User: How can an antibody grip a site where acidic side chains lie right beside a greasy helix face? The target is RstA, a DNA-binding transcriptional regulator from Enterobacteriaceae.

Target sequence: MNTIVFVEDDAEVGSLIAAYLAKHDMQVTVEPRGDQAEETILRENPDLVLLDIMLPGKDGMTICRDLRAKWSGPIVLLTSPR

Starting antibody Fv: VH: QVQLVQSGAEVKKPGSSVKVSCKASGGTFSDLLFSWVRQAPGQGLEWMGSIISFIDETNYAQKFQGRVTITADESTSTAYMELSSLRSEDTAVYYCARRGFDKRHHWGQGTLVTVSS VL: DIQMTQSPSSVSASVGDRVTITCRASQGIGNRFNWYQQKPGKAPKLLIYAASYLQSGVPSRFSGSGSGTDFTLTISSLQPEDFATYYCQQTTLQKTFGQGTKVEIK

In silico complex, binder last:
Amino acid sequence: MNTIVFVEDDAEVGSLIAAYLAKHDMQVTVEPRGDQAEETILRENPDLVLLDIMLPGKDGMTICRDLRAKWSGPIVLLTSPR
Amino acid sequence: QVQLVQSGAEVKKPGSSVKVSCKASGGTFSDLLFSWVRQAPGQGLEWMGSIISFIDETNYAQKFQGRVTITADESTSTAYMELSSLRSEDTAVYYCARRGFDKRHHWGQGTLVTVSS
Amino acid sequence: DIQMTQSPSSVSASVGDRVTITCRASQGIGNRFNWYQQKPGKAPKLLIYAASYLQSGVPSRFSGSGSGTDFTLTISSLQPEDFATYYCQQTTLQKTFGQGTKVEIK
Repeated sequence: MNTIVFVEDDAEVGSLIAAYLAKHDMQVTVEPRGDQAEETILRENPDLVLLDIMLPGKDGMTICRDLRAKWSGPIVLLTSPR
Repeated sequence: QVQLVQSGAEVKKPGSSVKVSCKASGGTFSDLLFSWVRQAPGQGLEWMGSIISFIDETNYAQKFQGRVTITADESTSTAYMELSSLRSEDTAVYYCARRGFDKRHHWGQGTLVTVSS
Repeated sequence: DIQMTQSPSSVSASVGDRVTITCRASQGIGNRFNWYQQKPGKAPKLLIYAASYLQSGVPSRFSGSGSGTDFTLTISSLQPEDFATYYCQQTTLQKTFGQGTKVEIK
């Protein structure tokens, strides 16, 4: 089973996306706090990170940059198209 | 700019159903969450449910479970809310609201549904 | 369901006044909490998300504070366009609104 850390502060969005991914045999850990994202990702060492860019406090771009110094796995950034 | 345009006002009899549409236009399909919120005349706001349209996952308010169905059509960028077994206390303005991945909130203009015998 | 109780039900105030509205959750919700403004005949407008974060385009005279069960919206210097009804909302899985607080001209 592939493991995912989903960094998302909205409880409803986190729960609905996790439920959807579970139907596709993916185990999702939802991390609601941007300031905890690096620690959670390093601890969980997931196969994939889904990362909301627009988080309260520490934004996803900052998390991504800080994380890249320490962790090399794939990160998908969630953003609106322009 | 994203705009939400809702279907027009409706007058319904008790026991019938109503289906309100909410079309997103004026932008790209970056919708994350569509929500339905109603407001009875002179009353406060009441959340009814939400859908993440691109994965078709729904979350319903407990009060409306069994009476509300929320759907979305990605090809037309339209969300729908259907409320069945209507009663006079369902008379309200029904709003759709959209939240993108950018955390921007957009609201439709509201749809008045009047339930009267 | 988590119940949200706003106080006061209404406030009579003058332009320039400091206005404080409170909202209490029936159980802890962390910072999963929003404030909305609604003017008559209009859809609601998000002011504050995650308890204390100002939505883009909202004037800085609005501020939110609190965590857990007790939350506050403050308008530091009331302006004519701020006369409206304000709603709190808990944003866990079963979202519920407070009953509203009407801010009106004294």

Expert: It has to offer polar partners to the charges and bury the hydrocarbon next door. The target's E8, D9, D10, E12 and D52 supply the acids, while V13, L16, I17 and Y20 form the helix face. Residues are numbered sequentially along each chain. All structures and binding outcomes here are computed, not measured.

User: In the first round, tell me if VH S50K, VH F101K and VL T91Y compromise binding. S50 hydrogen-bonds to the target's E12, F101 rests on its L78, T79 and S80, and T91 grazes its A11.

Expert: Yes, predicted binding is severely compromised, so the starting antibody remains the working design. The variant has no reliable pose from which to read contacts. Lysine may seem suited to an acidic site, but these substitutions remove a small hydrogen-bonding group and an aromatic surface while adding bulk at VL 91. Any of them could be responsible.

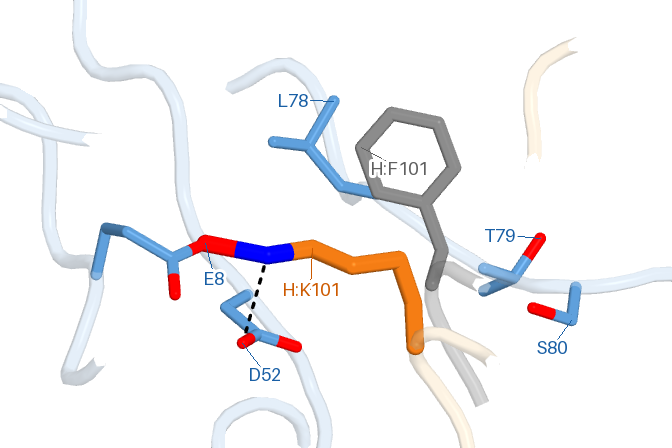
VH F101K near the target's E8, D52, L78, T79 and S80, with the old side chain gray, the new one orange and target residues blue. Only one of the repeated predictions is pictured each time, with dashes for its possible hydrogen bonds; some don't hold up in repeat predictions, and the text doesn't count them.

User: How would VH L33V and VH I52T change engagement? L33 lies against the target's E12, and I52 against V13, L16 and I17.

Expert: They greatly weaken predicted engagement, and neither is kept. The complex cannot be placed with confidence. Both side chains shrink, and threonine brings a hydroxyl to a greasy patch, so poorer packing is plausible, though the two effects cannot be separated.

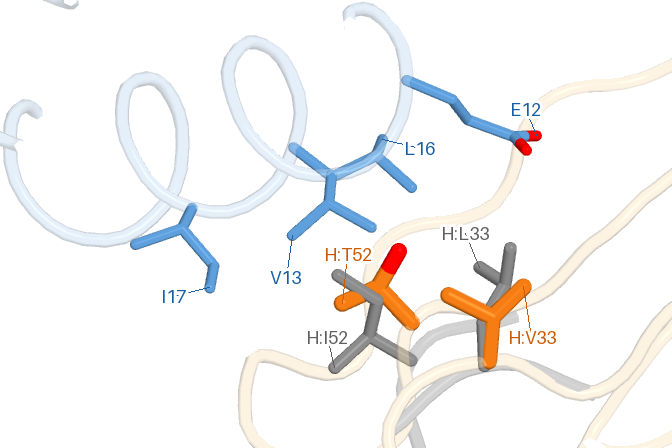
VH I52T and L33V, laid onto the earlier pose, with the target's E12, V13, L16 and I17.

User: Suppose VH L33W, VH D102G and VL Y49F go in. L33 touches the target's E12, D102 touches S80, and the framework residue Y49 just reaches P56. What happens to binding?

Expert: Predicted binding decreases sharply, leaving the working design as it is. Again no trustworthy pose emerges. Tryptophan might crowd the area around E12, or glycine might loosen CDR-H3, but this round isolates neither.

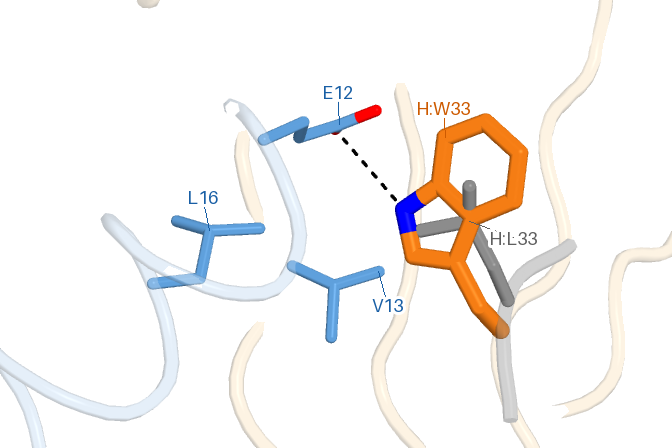
VH L33W with the target's E12, V13 and L16.

User: Is the binder improved by VH S30D? The serine, in CDR-H1, sits against the target's P81.

Expert: It appears so: predicted binding improves, and D30 enters the working design. The aspartate only brushes the target's S80, so the contacts do not explain the gain.

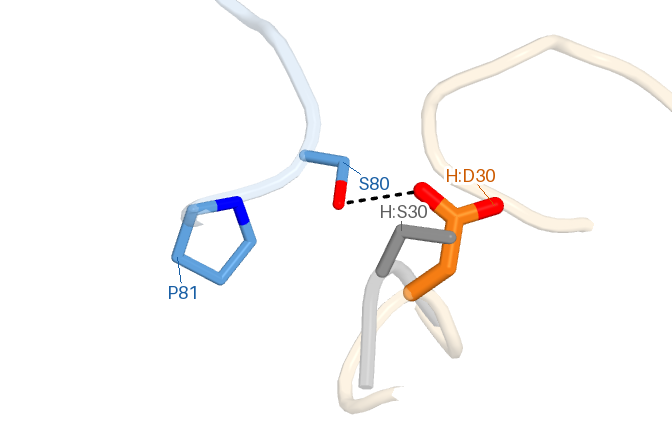
VH S30D beside the target's S80 and P81.

User: How is the thermodynamic favourability of binding affected by VH F101W and VH D102N? At this stage F101 covers the target's L78 through P81, and D102 has only a glancing contact with M54.

Expert: It is predicted to go up, and both are carried forward. W101 keeps L78 and T79 and extends to the target's F6, V13, I17 and D52. The backbones of W101 and N102 both hydrogen-bond to S80, against which N102 also packs. The larger indole probably fills the space between helix and strands better, and asparagine removes a negative charge near an acidic surface. The credit belongs to the pair.

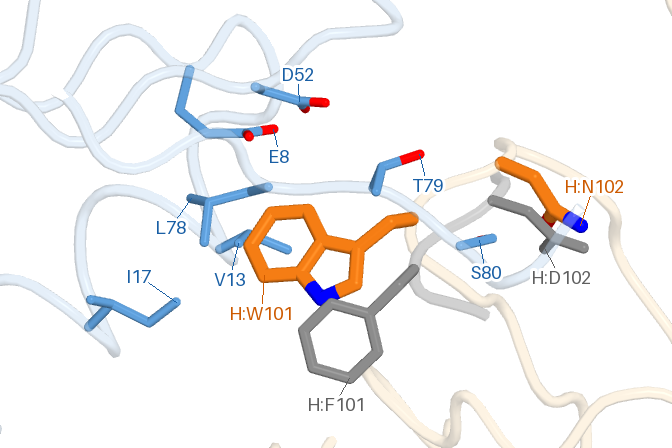
VH F101W and D102N among the target's V13, I17, D52, L78, T79 and S80.

User: Tell me if VH S53P, VH E57M and VL T91A compromise binding. S53 has no lasting target contact, E57 lies on the target's L16 and Y20 and forms a salt bridge with K23, and T91 grazes A11.

Expert: They don't; they strengthen it in the prediction, and all three join the working design. M57 gives up the salt bridge but packs on L16, A19 and Y20. P53 still has no persistent contact, and A91 still only grazes A11. Methionine may suit this hydrophobic face better than a carboxylate, although proline could also help by stiffening CDR-H2.

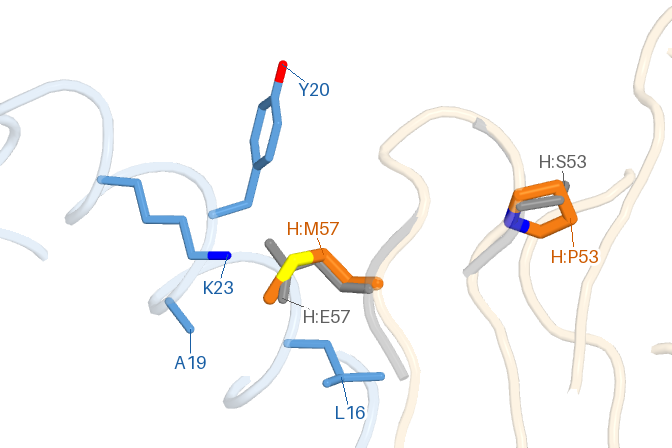
VH E57M and S53P with the target's L16, A19, Y20 and K23.

User: How would VH S50M alone change engagement? The serine still hydrogen-bonds to the target's E12.

Expert: It weakens modelled engagement greatly, so serine stays. M50 touches L16, the hydrogen bond is gone, and the pose shifts. VH L33 leaves E12 and VH I52 leaves V13 and I17, while VL Y49 picks up the target's D9 and D10. Position 50 seems to need a small polar side chain, which would also fit the earlier result with lysine there.

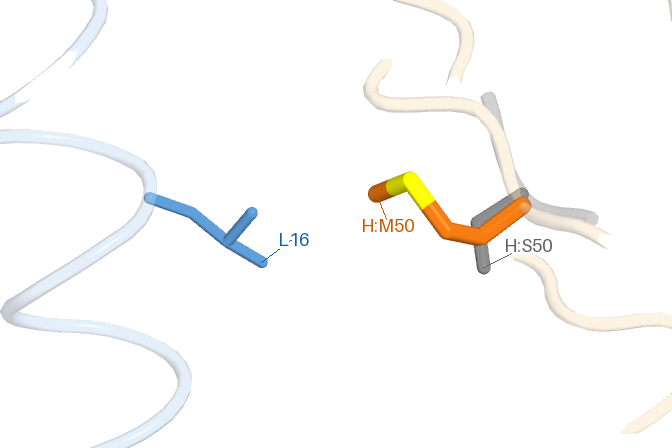
VH S50M and the target's L16, with the old binder laid onto the new pose.

User: What happens to binding with VH I52T, VL R32W and VL K95E? I52 covers the target's V13, L16 and I17, R32 touches A11, and K95 forms a salt bridge with E12.

Expert: Binding is predicted to fall steeply, and the set is dropped. No dependable pose is found. Glutamate at VL 95 would face E12 with a like charge, and tryptophan removes another positive charge near the acidic loop. I52T has now appeared in two poor variants, but never alone, so its share is uncertain.

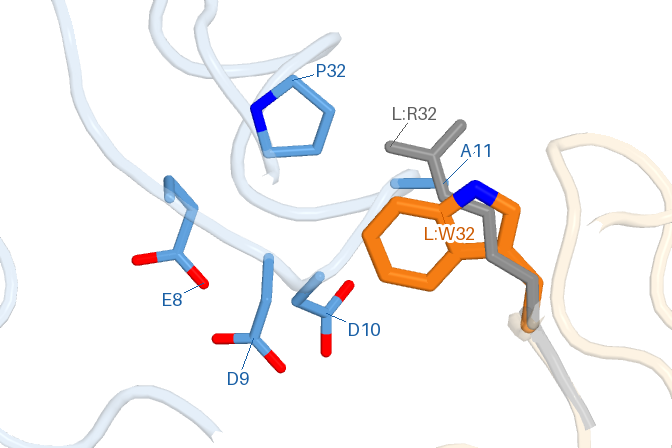
VL R32W, laid onto the earlier pose, near the target's E8, D9, D10, A11 and P32.

User: Is the binder improved by VH I55V? The isoleucine leans on the target's I17 and Y20.

Expert: It appears not; predicted binding is about the same, and I55 stays. The shorter valine keeps Y20 but no longer reaches I17. That contact may matter little because VH I52 also covers I17.

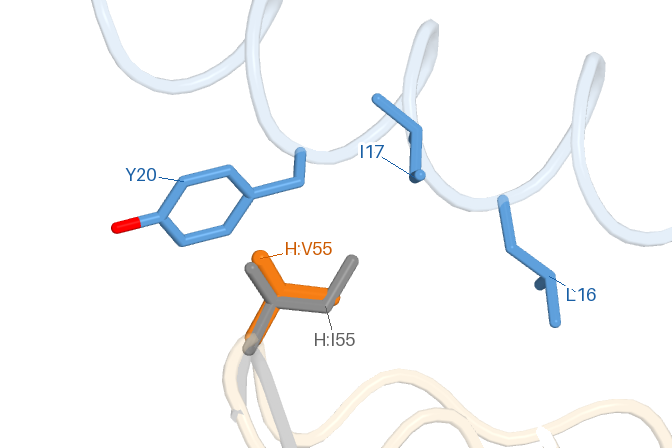
VH I55V with the target's L16, I17 and Y20.

User: How does VH G26E affect the favourability of binding? This CDR-H1 glycine makes no regular contact with the target.

Expert: It is essentially unaffected in the model, and glycine is retained. Glutamate makes no regular contact either, so its charge is probably too far from the interface to matter.

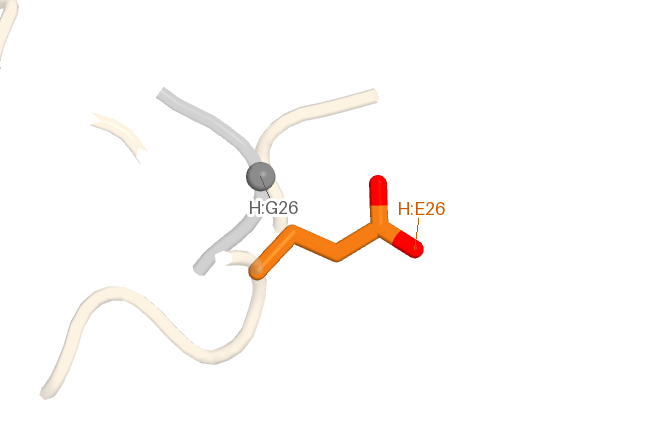
VH G26E, with no target residue close enough to be drawn.

User: Tell me if VL L93F compromises binding. In the working design, this leucine rests on the target's S15.

Expert: No, predicted binding is intact, though no better, so leucine remains. The phenyl ring spreads over E12, S15 and L16. Touching more of the target does not necessarily stabilize the complex.

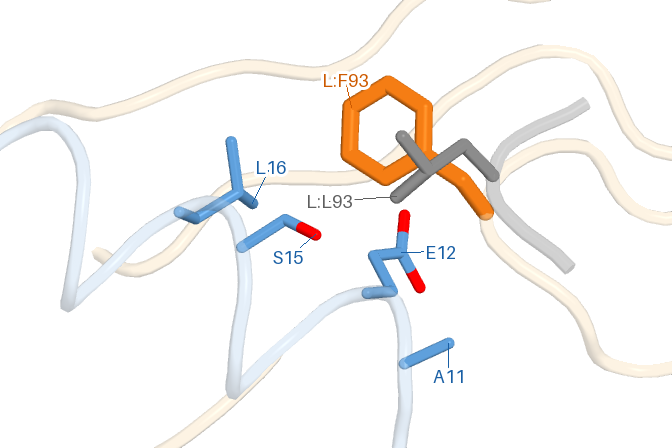
VL L93F against the target's A11, E12, S15 and L16.

User: And how would VL L93Q change engagement, with a polar group replacing that leucine on the target's S15?

Expert: It leaves predicted engagement about unchanged and is not adopted. Glutamine lies against A11 and S15. Since aliphatic, aromatic and polar side chains fare alike, this is probably a permissive position at the rim.

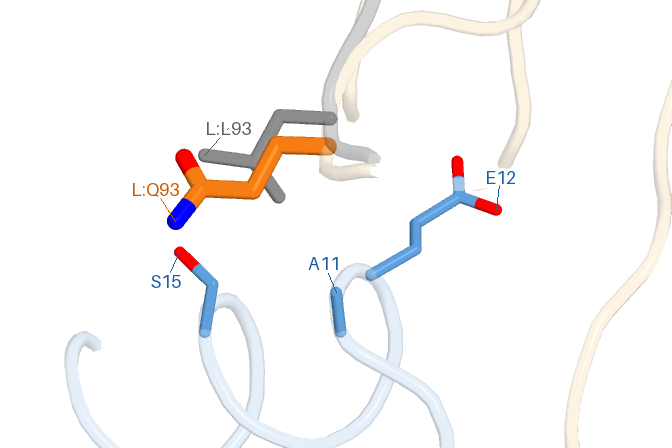
VL L93Q with the target's A11, E12 and S15.

User: Suppose VH N102P and VL Y53F are introduced. N102 packs on the target's S80 and bonds to it through its backbone. Y53 lies on P56 and G57 and hydrogen-bonds to the G57 backbone. What happens?

Expert: Predicted binding decreases a great deal, and both are discarded. P102 touches M54 instead of S80, and its neighbor W101 loses V13 and I17. F53 keeps its packing but not its hydrogen bond. Proline has no backbone NH and may reshape CDR-H3, while phenylalanine lacks the tyrosine hydroxyl. Either could contribute.

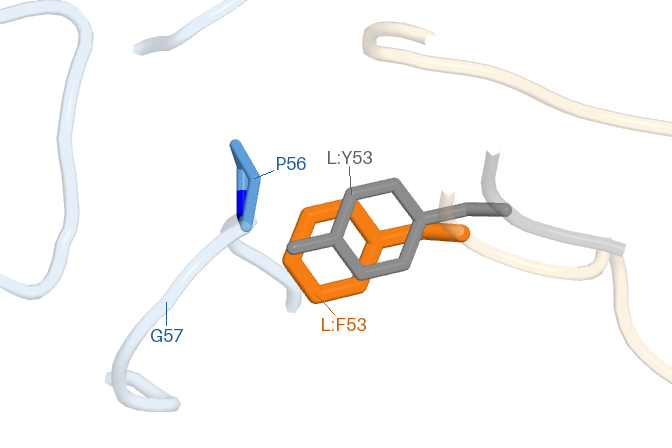
VL Y53F beside the target's P56 and G57.

User: Is the binder improved by VH K103R? The lysine forms salt bridges with the target's D9 and D52, packs on M54 and hydrogen-bonds to its backbone.

Expert: It appears not; the prediction hardly changes, and lysine stays. Arginine keeps D9 and both kinds of contact with M54, while VH R99 takes over the bridge to D52. VH W101 gains packing on S80 but loses V13, I17 and D52. The acidic cluster seems to accept either cation, with the loop rearranging to compensate.

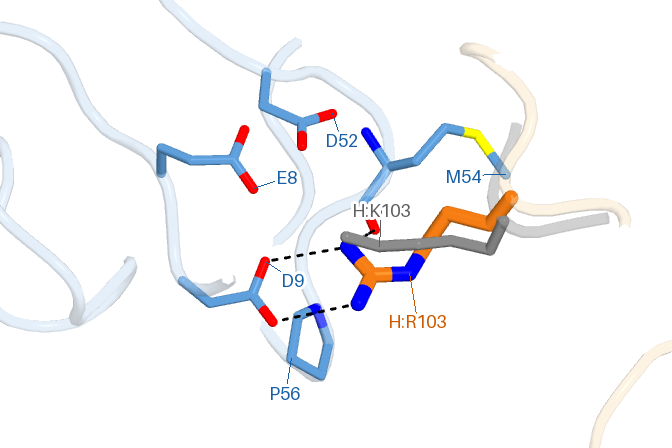
VH K103R among the target's E8, D9, D52, M54 and P56.

User: What does VH I52M do to the favourability of binding? This is the isoleucine on the target's V13, L16 and I17.

Expert: The computed favourability stays about level, so I52 is kept. Methionine covers the same residues. Together with the threonine variants, this suggests that sufficient hydrophobic bulk matters more than exact shape.

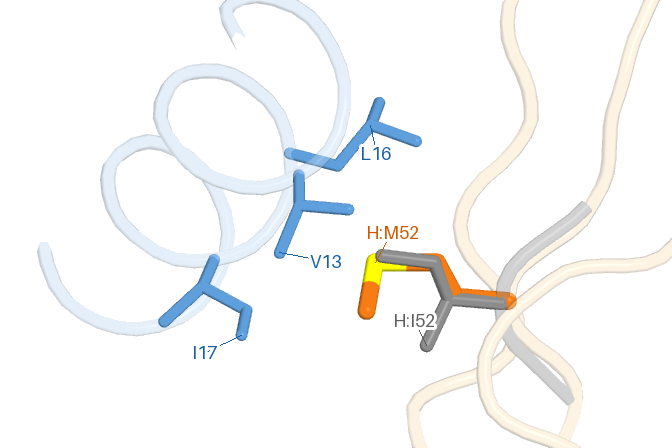
VH I52M on the target's V13, L16 and I17.

User: Tell me if VH T58L and VH N102K compromise binding. T58 skims the target's L16, and N102 has its packing and backbone hydrogen bond at S80.

Expert: Yes, predicted binding is badly compromised, and neither is retained. L58 still only skims L16. K102 loses S80 and just brushes M54, while VH W101 slips off V13 and D52. Position 102 is the likelier cause, though it is not isolated. Lysine has a backbone NH yet loses the bond as proline did, so the side chain may help set the loop's shape.

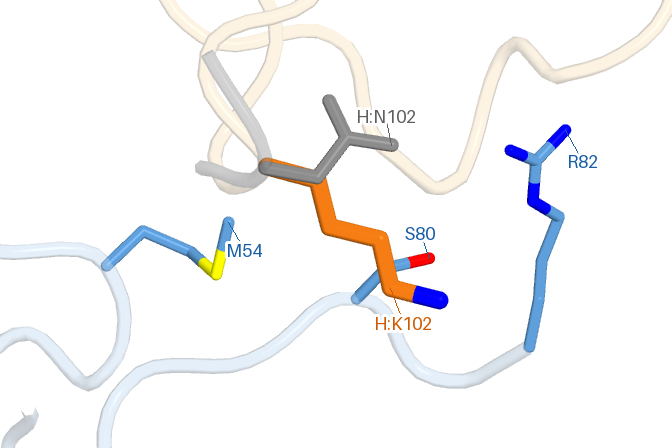
VH N102K near the target's M54, S80 and R82.

User: How would VL R32K change engagement? The arginine rests on the target's A11.

Expert: It leaves modelled engagement much the same, and arginine stays. Lysine trades the A11 contact for a hydrogen bond to the backbone of the target's D9. Both keep a positive charge near the acidic loop, which may explain the tie.

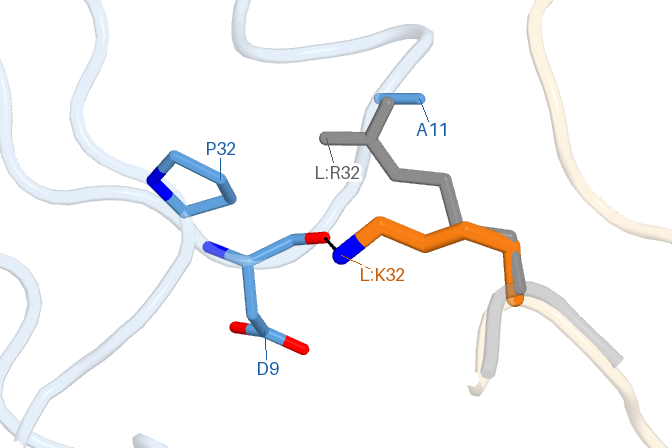
VL R32K with the target's D9, A11 and P32.

User: Which design is best overall?

Expert: It is the working design carrying VH S30D, S53P, E57M, F101W and D102N with VL T91A. Its interface is confidently modelled, and it is predicted to bind far better than the starting antibody.

Final sequences: VH: QVQLVQSGAEVKKPGSSVKVSCKASGGTFDDLLFSWVRQAPGQGLEWMGSIIPFIDMTNYAQKFQGRVTITADESTSTAYMELSSLRSEDTAVYYCARRGWNKRHHWGQGTLVTVSS VL: DIQMTQSPSSVSASVGDRVTITCRASQGIGNRFNWYQQKPGKAPKLLIYAASYLQSGVPSRFSGSGSGTDFTLTISSLQPEDFATYYCQQATLQKTFGQGTKVEIK

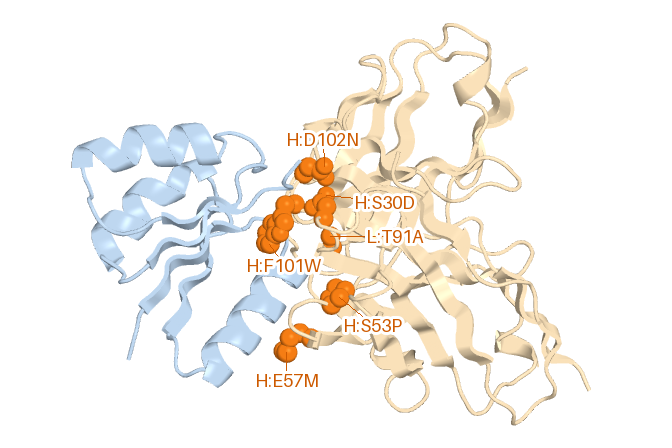
The whole final complex, with the target pale blue, the binder pale orange and side chains that differ from the start as orange spheres.

User: So what does this target want from a binder?

Expert: The predictions favor hydrophobic side chains across the target's V13, L16, I17, A19 and Y20: isoleucine or methionine at VH 52, isoleucine or valine at VH 55, and methionine at VH 57. In CDR-H3 they favor tryptophan at VH 101, reaching between the helix and L78, paired with asparagine at VH 102, whose backbone bonds to S80. Aspartate is preferred to serine at VH 30, for unclear reasons.

The target's acids are met by positive charges, with VH R99 at D10, lysine or arginine at VH 103 near D9 and D52, and VL K95 at E12. E12 also takes hydrogen bonds from VH S50 and N59 and packing from VH L33, while VL Y53 holds the G57 backbone. VL 93 is permissive, and VL 32 accepts either cation.

The clearest thing to avoid is a long side chain in place of VH S50. With less certainty, because those substitutions come in groups, the predictions also disfavor resizing VH L33, threonine at VH 52, lysine at VH 101, glycine, proline or lysine at VH 102, losing the hydroxyl of VL Y53, and placing a negative charge opposite the target's E12.